User: Which surface of the Halobacterial output domain-containing protein from Halobaculum does this nanobody cover?

Target: MADGSDEDGSCGDDEIAHAQYDWSSTAPSIAVVETLALAFGREAATLEPLFDAVDPDALDAFFQSESVTESATEVVVTFTVAGRRVTVRGGGGVLVRSNSDDE

Starting nanobody: EVQLVESGGGLVQTGGSLRLSCTASGSISSFYNIGWYRQVPGTQYELVAGITSDGRTLYEDSVKGRFTISRDNAKNTLYLQMNSLKPEDTGMYYCAGWDRSSNTFSWGQGTQVTVSS

Computed backbone of the complex, before any changes:
């Protein structure tokens, strides 16, 4: 059972949370908010900081395409939401990292 | 099926500018969304900038404020204005998007951007 796939790969790892979604059933914009809630709690996870970083409708439109989700080629985008780096993958992955990460 | 052809790449110094163009063989307005992608390690492509049919834009964090996507439906062309270029912007840039008329995601051939330090 690997619920809460916590990985302790190295000292100083800045990964805060990651989650896997199905873009056919969950909008990427909602997935970002949900993954931030995993990392920081529900009150930190709202759409307002997301809107400051990206247009949620544009994010959803680009990642809910069948071609993007079915391709062997994985499309990604990275942006900062509420002071955190967020990566969204065409395959359904959402990764949240600390801003103190130099990456 | 609509063909996409990129141009405008080249070698530029750090701090310089380039403007990429993408011309569609059919109507660019047939695309629900269209954008510029660059290759990252592995089999991944990073969406650098995108624009929807109703004009909403999406930018990757590292290019916000430096790059501007625009679309000219009358000229059947998508543009990416790239300012304040950095060595990490070096890569192959592809025009790609969802073509409603063929219900497929179409890719261009790519144009190389090289930013020297």
């Amino acid at each position: 059972m690997a619920d809460g796939s916590d990985e302790d790969g190295s000292c100083g790892d800045d990964e805060i949370a990651h989650a896997q979604y199905d873009w056919s059933s969950t909008a990427p914009s909602i997935a970002v908010v949900e993954t931030l809630a995993l990392a920081f709690g529900r009150e930190a996870a709202t759409l307002e900081p997301l809107f400051d970083a990206v247009d949620p409708d544009a994010l959803d439109a680009f990642f809910q395409s069948e071609s993007v989700t079915e391709s062997a080629t994985e499309v990604v985008v990275t942006f900062t939401v509420a002071g955190r780096r967020v990566t969204v993958r065409g395959g359904g992955g959402v990764l949240v990292r600390s801003n103190s990460d130099d990456e | 099926e609509v063909q996409l052809v990129e141009s405008g790449g080249g070698l530029v110094q750090t701090g310089g500018s380039l403007r990429l163009s993408c011309t569609a063989s059919g109507s660019i307005s047939s695309f629900y969304n269209i954008g510029w992608y660059r290759q990252v390690p592995g089999t991944q492509y990073e969406l650098v900038a995108g624009i929807t049919s109703d004009g909403r834009t999406l930018y990757e964090d590292s290019v916000k404020g430096r790059f501007t996507i625009s679309r000219d439906n009358a000229k059947n062309t998508l543009y990416l204005q790239m300012n304040s270029l950095k060595p990490e912007d070096t890569g192959m840039y592809y025009c790609a998007g969802w073509d409603r008329s063929s219900n497929t995601f179409s890719w261009g051939q790519g144009t190389q951007v090289t930013v020297s330090s």

Expert: It covers a helical stretch around target A58 and F62, plus the strand from E74 to T80. The nanobody's CDR1 and CDR2 loops meet the helix, CDR3 reaches S65 to V68, and the framework pairs with the strand through backbone hydrogen bonds. Numbering is sequential along each chain, rather than by an antibody scheme. All structures and outcomes here are computed, not measured.

User: Binder Y59, in CDR2, only grazes target V54. What does Y59→D do?

Expert: The variant is predicted to bind worse than the starting design. It has no reliable pose, so its contacts are unknown. The tyrosine may support the nanobody's own structure, and aspartate adds negative charge against an already acidic target.

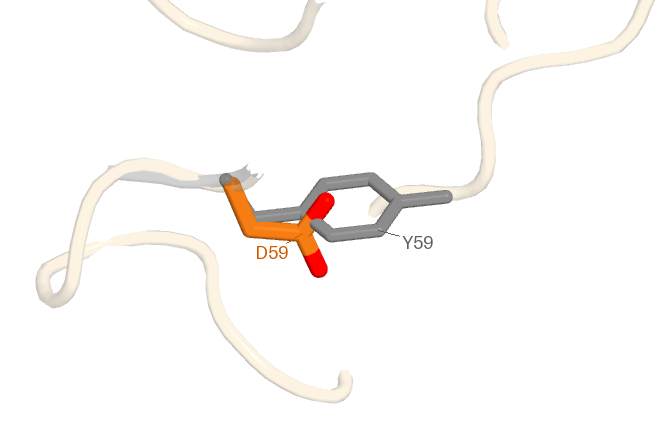
Y59→D on the starting pose, with the old side chain gray and the new one orange; target residues, blue in these close-ups, are too distant to appear. Dashes in these pictures mark polar contacts in a single prediction; the text counts only contacts that most of the models share.

User: Binder G50, also in CDR2, lightly touches target F62. How does G50→Y fare?

Expert: The modelled interaction gets weaker, and no dependable arrangement emerges. Glycine has no side chain, so it probably leaves room for F62 that a tyrosine would take up.

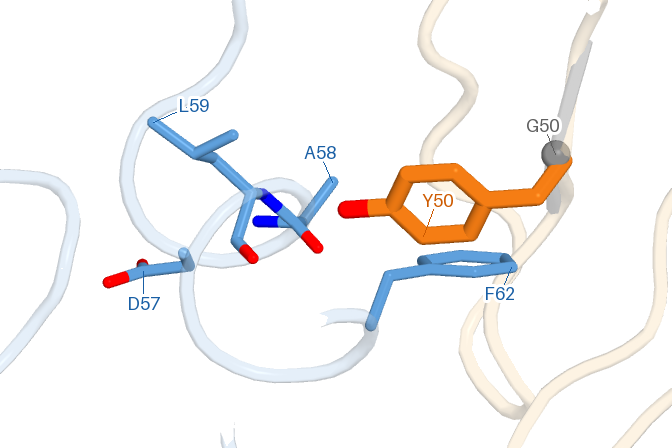
G50→Y on the starting pose, with target D57, A58, L59 and F62.

User: Binder L58 in CDR2 nestles against target V54, A58, L59 and F62. What about L58→F?

Expert: Predicted binding is reduced, with the placement left uncertain. Phenylalanine is still hydrophobic, but its flat ring presumably fits this patch less well than branched leucine.

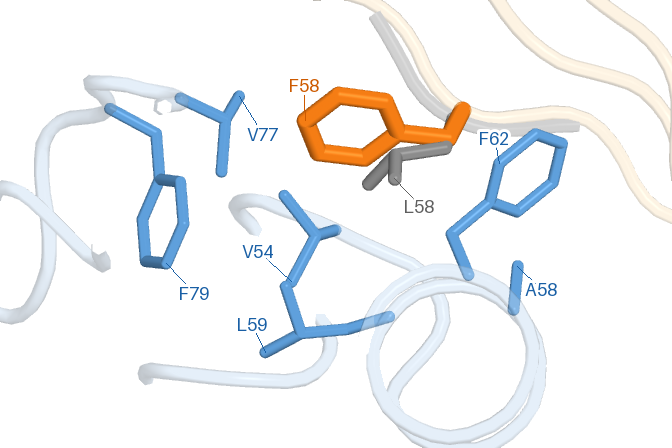
L58→F on the starting pose, with target V54, A58, L59, F62, V77 and F79.

User: And T52→Y? That CDR2 threonine rests on target A58.

Expert: This mutation is predicted to destabilize the complex. The nanobody finds no convincing position, perhaps because a large ring cannot fit where threonine lies against the helix.

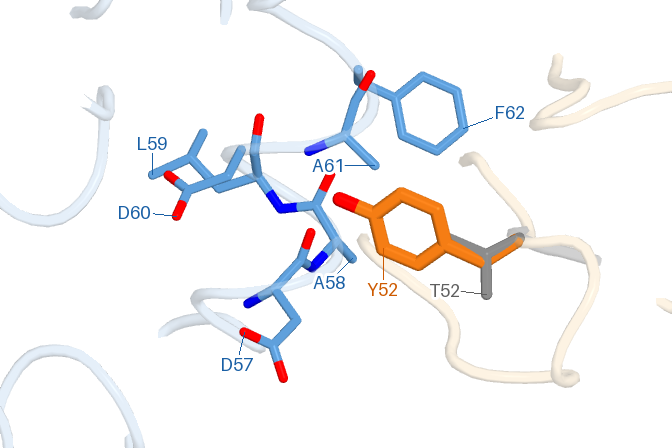
T52→Y on the starting pose, with target D57 through F62.

User: Binder Y32, in CDR1, has no consistent contact with the target. What happens with Y32→K?

Expert: The variant is predicted to bind much better and becomes the current lead. The lysine only brushes target A61 and Q64, while binder Y45, W98 and F105 lose their packing on target T73, S65 and V68, respectively. These contacts do not explain the gain, though extra positive charge may suit the acidic target.

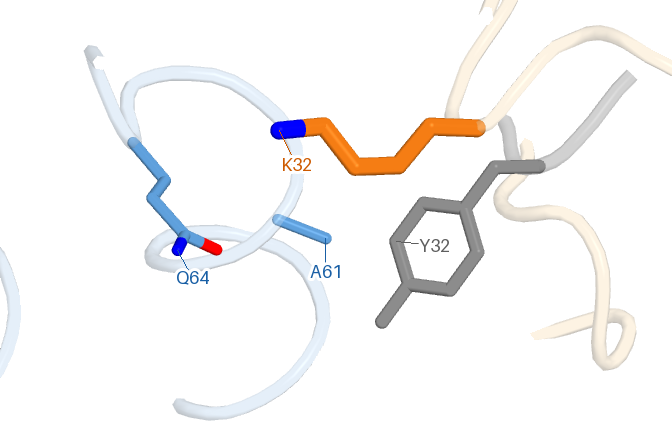
Y32→K, with target A61 and Q64.

User: With K32 in place, what does T57→N do? This CDR2 threonine skims target D55 and A58.

Expert: The modelled interface deteriorates sharply, leaving no trustworthy pose. Such light contacts hardly account for that. Threonine's branched side chain may help hold CDR2 in shape.

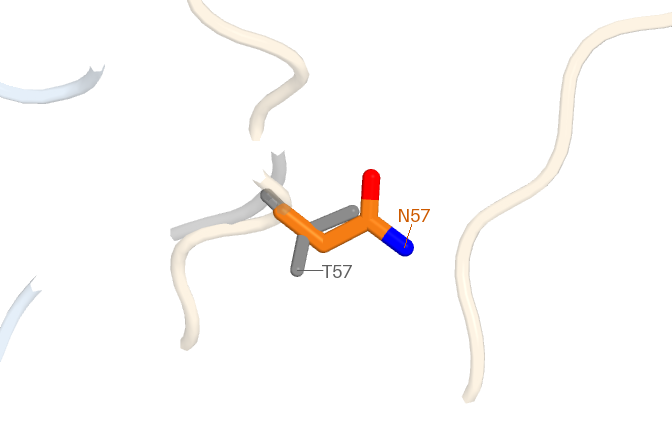
T57→N on the current lead's pose, with no target residue near enough to show.

User: In the current lead, binder T52 lies against both A58 and F62 of the target. How about T52→W?

Expert: Predicted binding is greatly reduced, and the docking is unresolved. Tryptophan is even bulkier than tyrosine, so crowding against the helix is again the likely cause.

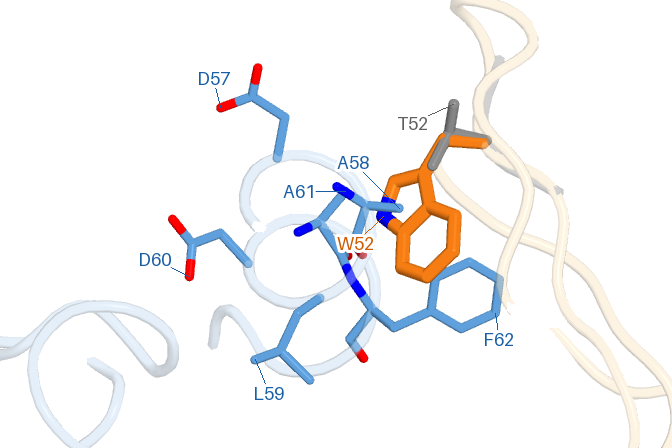
T52→W on the current lead's pose, with target D57 through F62.

User: Binder F105, in CDR3, now sits against target A72. What comes of F105→K?

Expert: The modelled interaction gets stronger, so the current lead now carries Y32→K/F105→K. The new lysine forms a salt bridge with target E66. In the framework, binder Q44 gains a hydrogen bond to target E74, and binder Y45 and E60 gain packing on target T73 and V77, respectively. Pairing opposite charges plausibly offers more here than laying a ring on a small alanine.

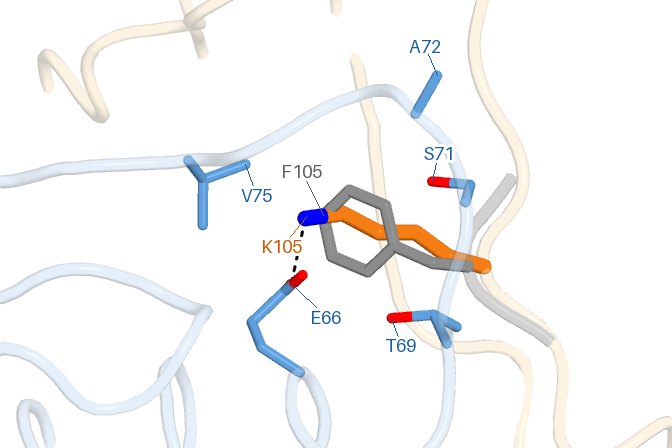
F105→K, with target E66, T69, S71, A72 and V75.

User: Binder G50 still just grazes target F62. What does G50→R do to this lead?

Expert: It is predicted to destabilize the complex severely, and no credible pose results. Whatever its charge offers, arginine probably needs more space than this position has.

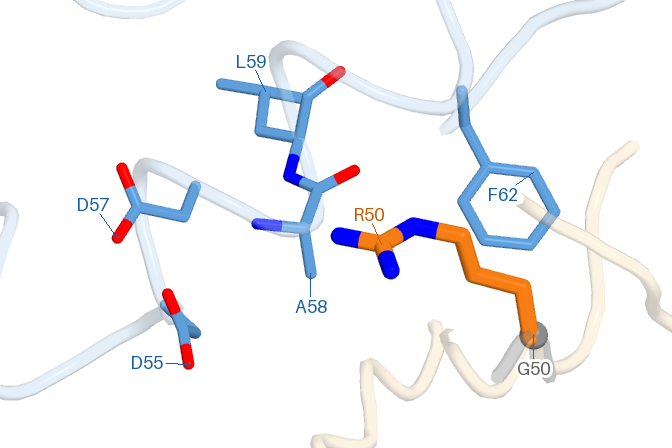
G50→R on the current lead's pose, with target D55, D57, A58, L59 and F62.

User: What about L58→Q, at the binder leucine contacting target V54, A58, L59 and F62?

Expert: The variant is predicted to bind far worse, with no settled orientation. Glutamine is close to leucine in size, but its polar amide is likely a poor partner for these nonpolar side chains.

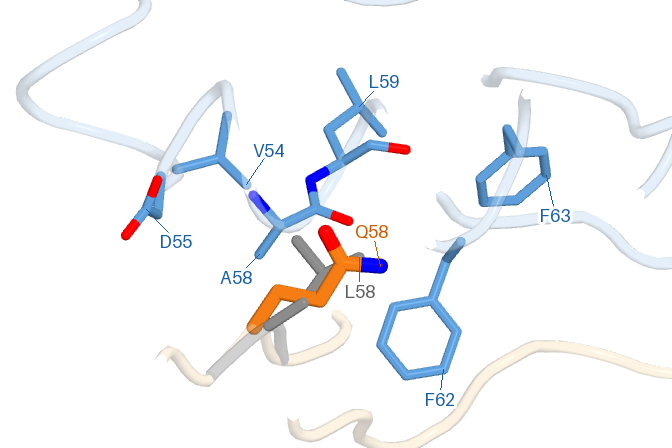
L58→Q on the current lead's pose, with target V54, D55, A58, L59, F62 and F63.

User: G50→A adds a methyl group where the binder glycine lightly meets target F62. How does that fare?

Expert: The modelled interaction gets much weaker. The alanine does pack against F62, and binder Y37, T52 and R56 pick up contacts with target F62, A61 and A58, respectively. However, binder L58 loses target V54, binder E60 loses target V77, and the hydrogen bond from binder Q44 to target E74 disappears. Even a methyl seems enough to shift how the nanobody sits, so a new contact need not mean a better fit.

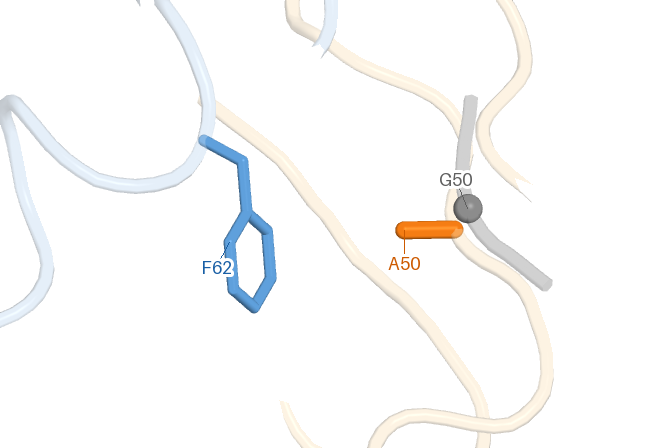
G50→A, with target F62.

User: How does T52→Y behave with both lysines present, where the binder threonine touches target A58 and F62?

Expert: Predicted binding is heavily reduced, again without a reliable pose. The lysines apparently do nothing to make room for a ring here.

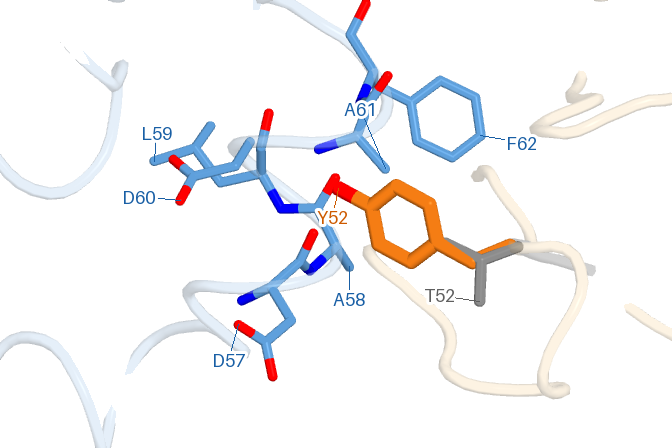
T52→Y on the current lead's pose, with target D57 through F62.

User: And L58→R, replacing the binder's leucine on the target patch of V54, A58, L59 and F62?

Expert: The modelled interface deteriorates badly, and the placement is uncertain. Target D55 and D57 are nearby, but binder R56 already pairs with them, and this position would probably bury the new charge among hydrophobic groups.

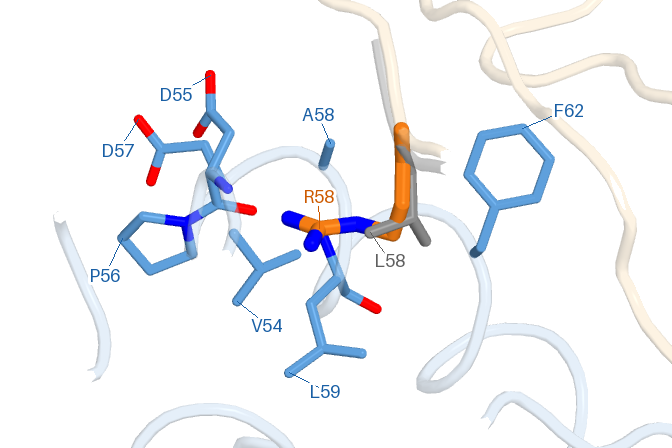
L58→R on the current lead's pose, with target V54 through L59, and F62.

User: What does the opposite charge, L58→E, do against that same patch?

Expert: It is predicted to bind far worse and yields no dependable pose. Burying a carboxylate is costly, especially near other acids. Taken together, the substitutions suggest that both leucine's shape and its nonpolar character matter.

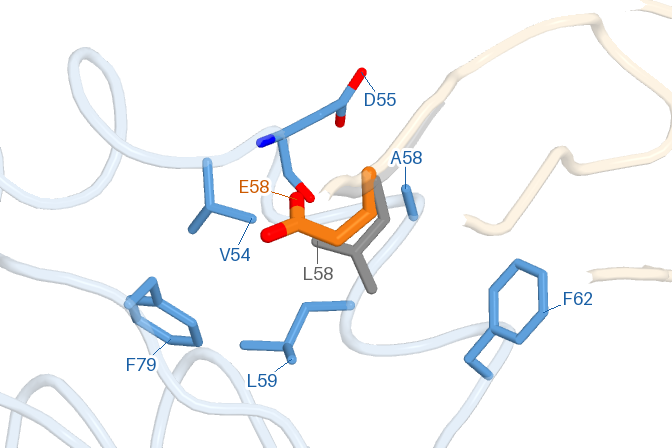
L58→E on the current lead's pose, with target V54, D55, A58, L59, F62 and F79.

User: What about G50→E, at the binder glycine beside target F62?

Expert: Predicted binding is sharply reduced, with no clear docking. Since small, aromatic, positive and negative replacements all lose ground, lack of space is the simplest shared explanation.

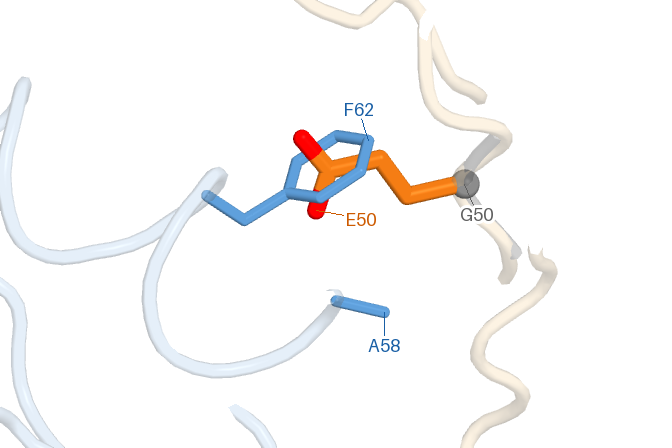
G50→E on the current lead's pose, with target A58 and F62.

User: Binder N33, in CDR1, hydrogen-bonds to the backbone of target A61 and leans on F62. What does N33→L do?

Expert: The modelled interaction gets weaker. Leucine packs against A61 and F62 but cannot make that hydrogen bond, and binder W107 loses contact with target V75. The added hydrophobic surface apparently does not repay these losses.

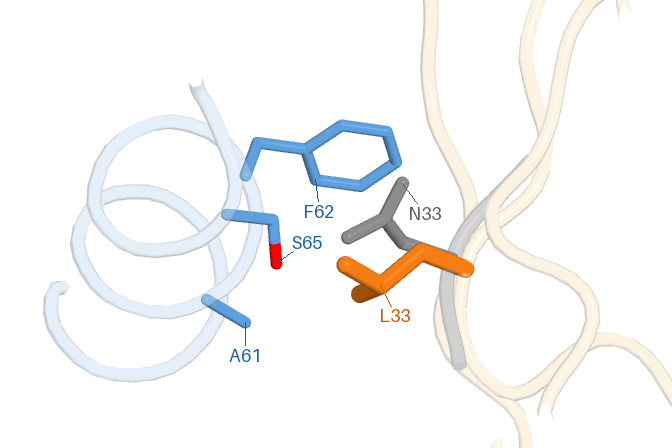
N33→L, with target A61, F62 and S65.

User: Which design comes out best overall?

Expert: The nanobody with Y32→K/F105→K is predicted to bind much better than the starting design, though its modelled interface carries only moderate confidence.

Final nanobody: EVQLVESGGGLVQTGGSLRLSCTASGSISSFKNIGWYRQVPGTQYELVAGITSDGRTLYEDSVKGRFTISRDNAKNTLYLQMNSLKPEDTGMYYCAGWDRSSNTKSWGQGTQVTVSS

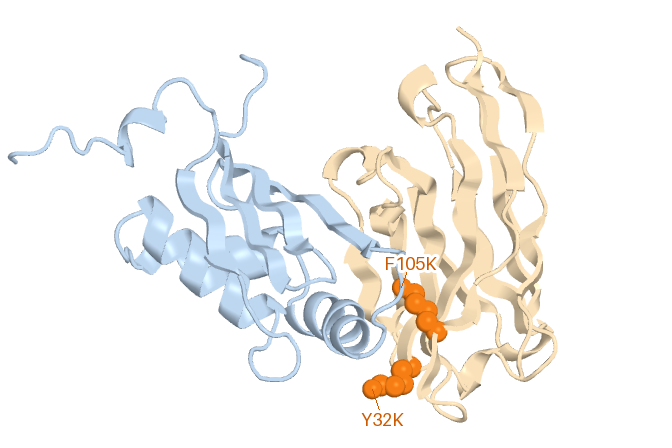
The final complex, with the target pale blue, the binder pale orange and the side chains of K32 and K105 as orange spheres.

User: So what does this target want from a binder?

Expert: The predictions favor a close fit around target A58 and F62. On the binder, that means leucine at 58 for the hydrophobic patch, glycine at 50 to leave room, compact threonine at 52, and asparagine at 33 to bond with the backbone of target A61.

They also favor positive charge at the edges: binder K105 pairs with target E66, and K32 helps for less obvious reasons. Binder R56 bridges to target D55 and D57, while binder Y45, L47 and D61 make backbone hydrogen bonds with the target strand, although no variant tests these positions.

The changes to avoid, by these predictions, are a side chain at binder position 50, large rings at 52, aromatic, polar or charged replacements at 58, and trading the hydrogen bond at 33 for hydrophobic packing. Binder T57 and Y59 also appear worth keeping, despite how little they touch the target.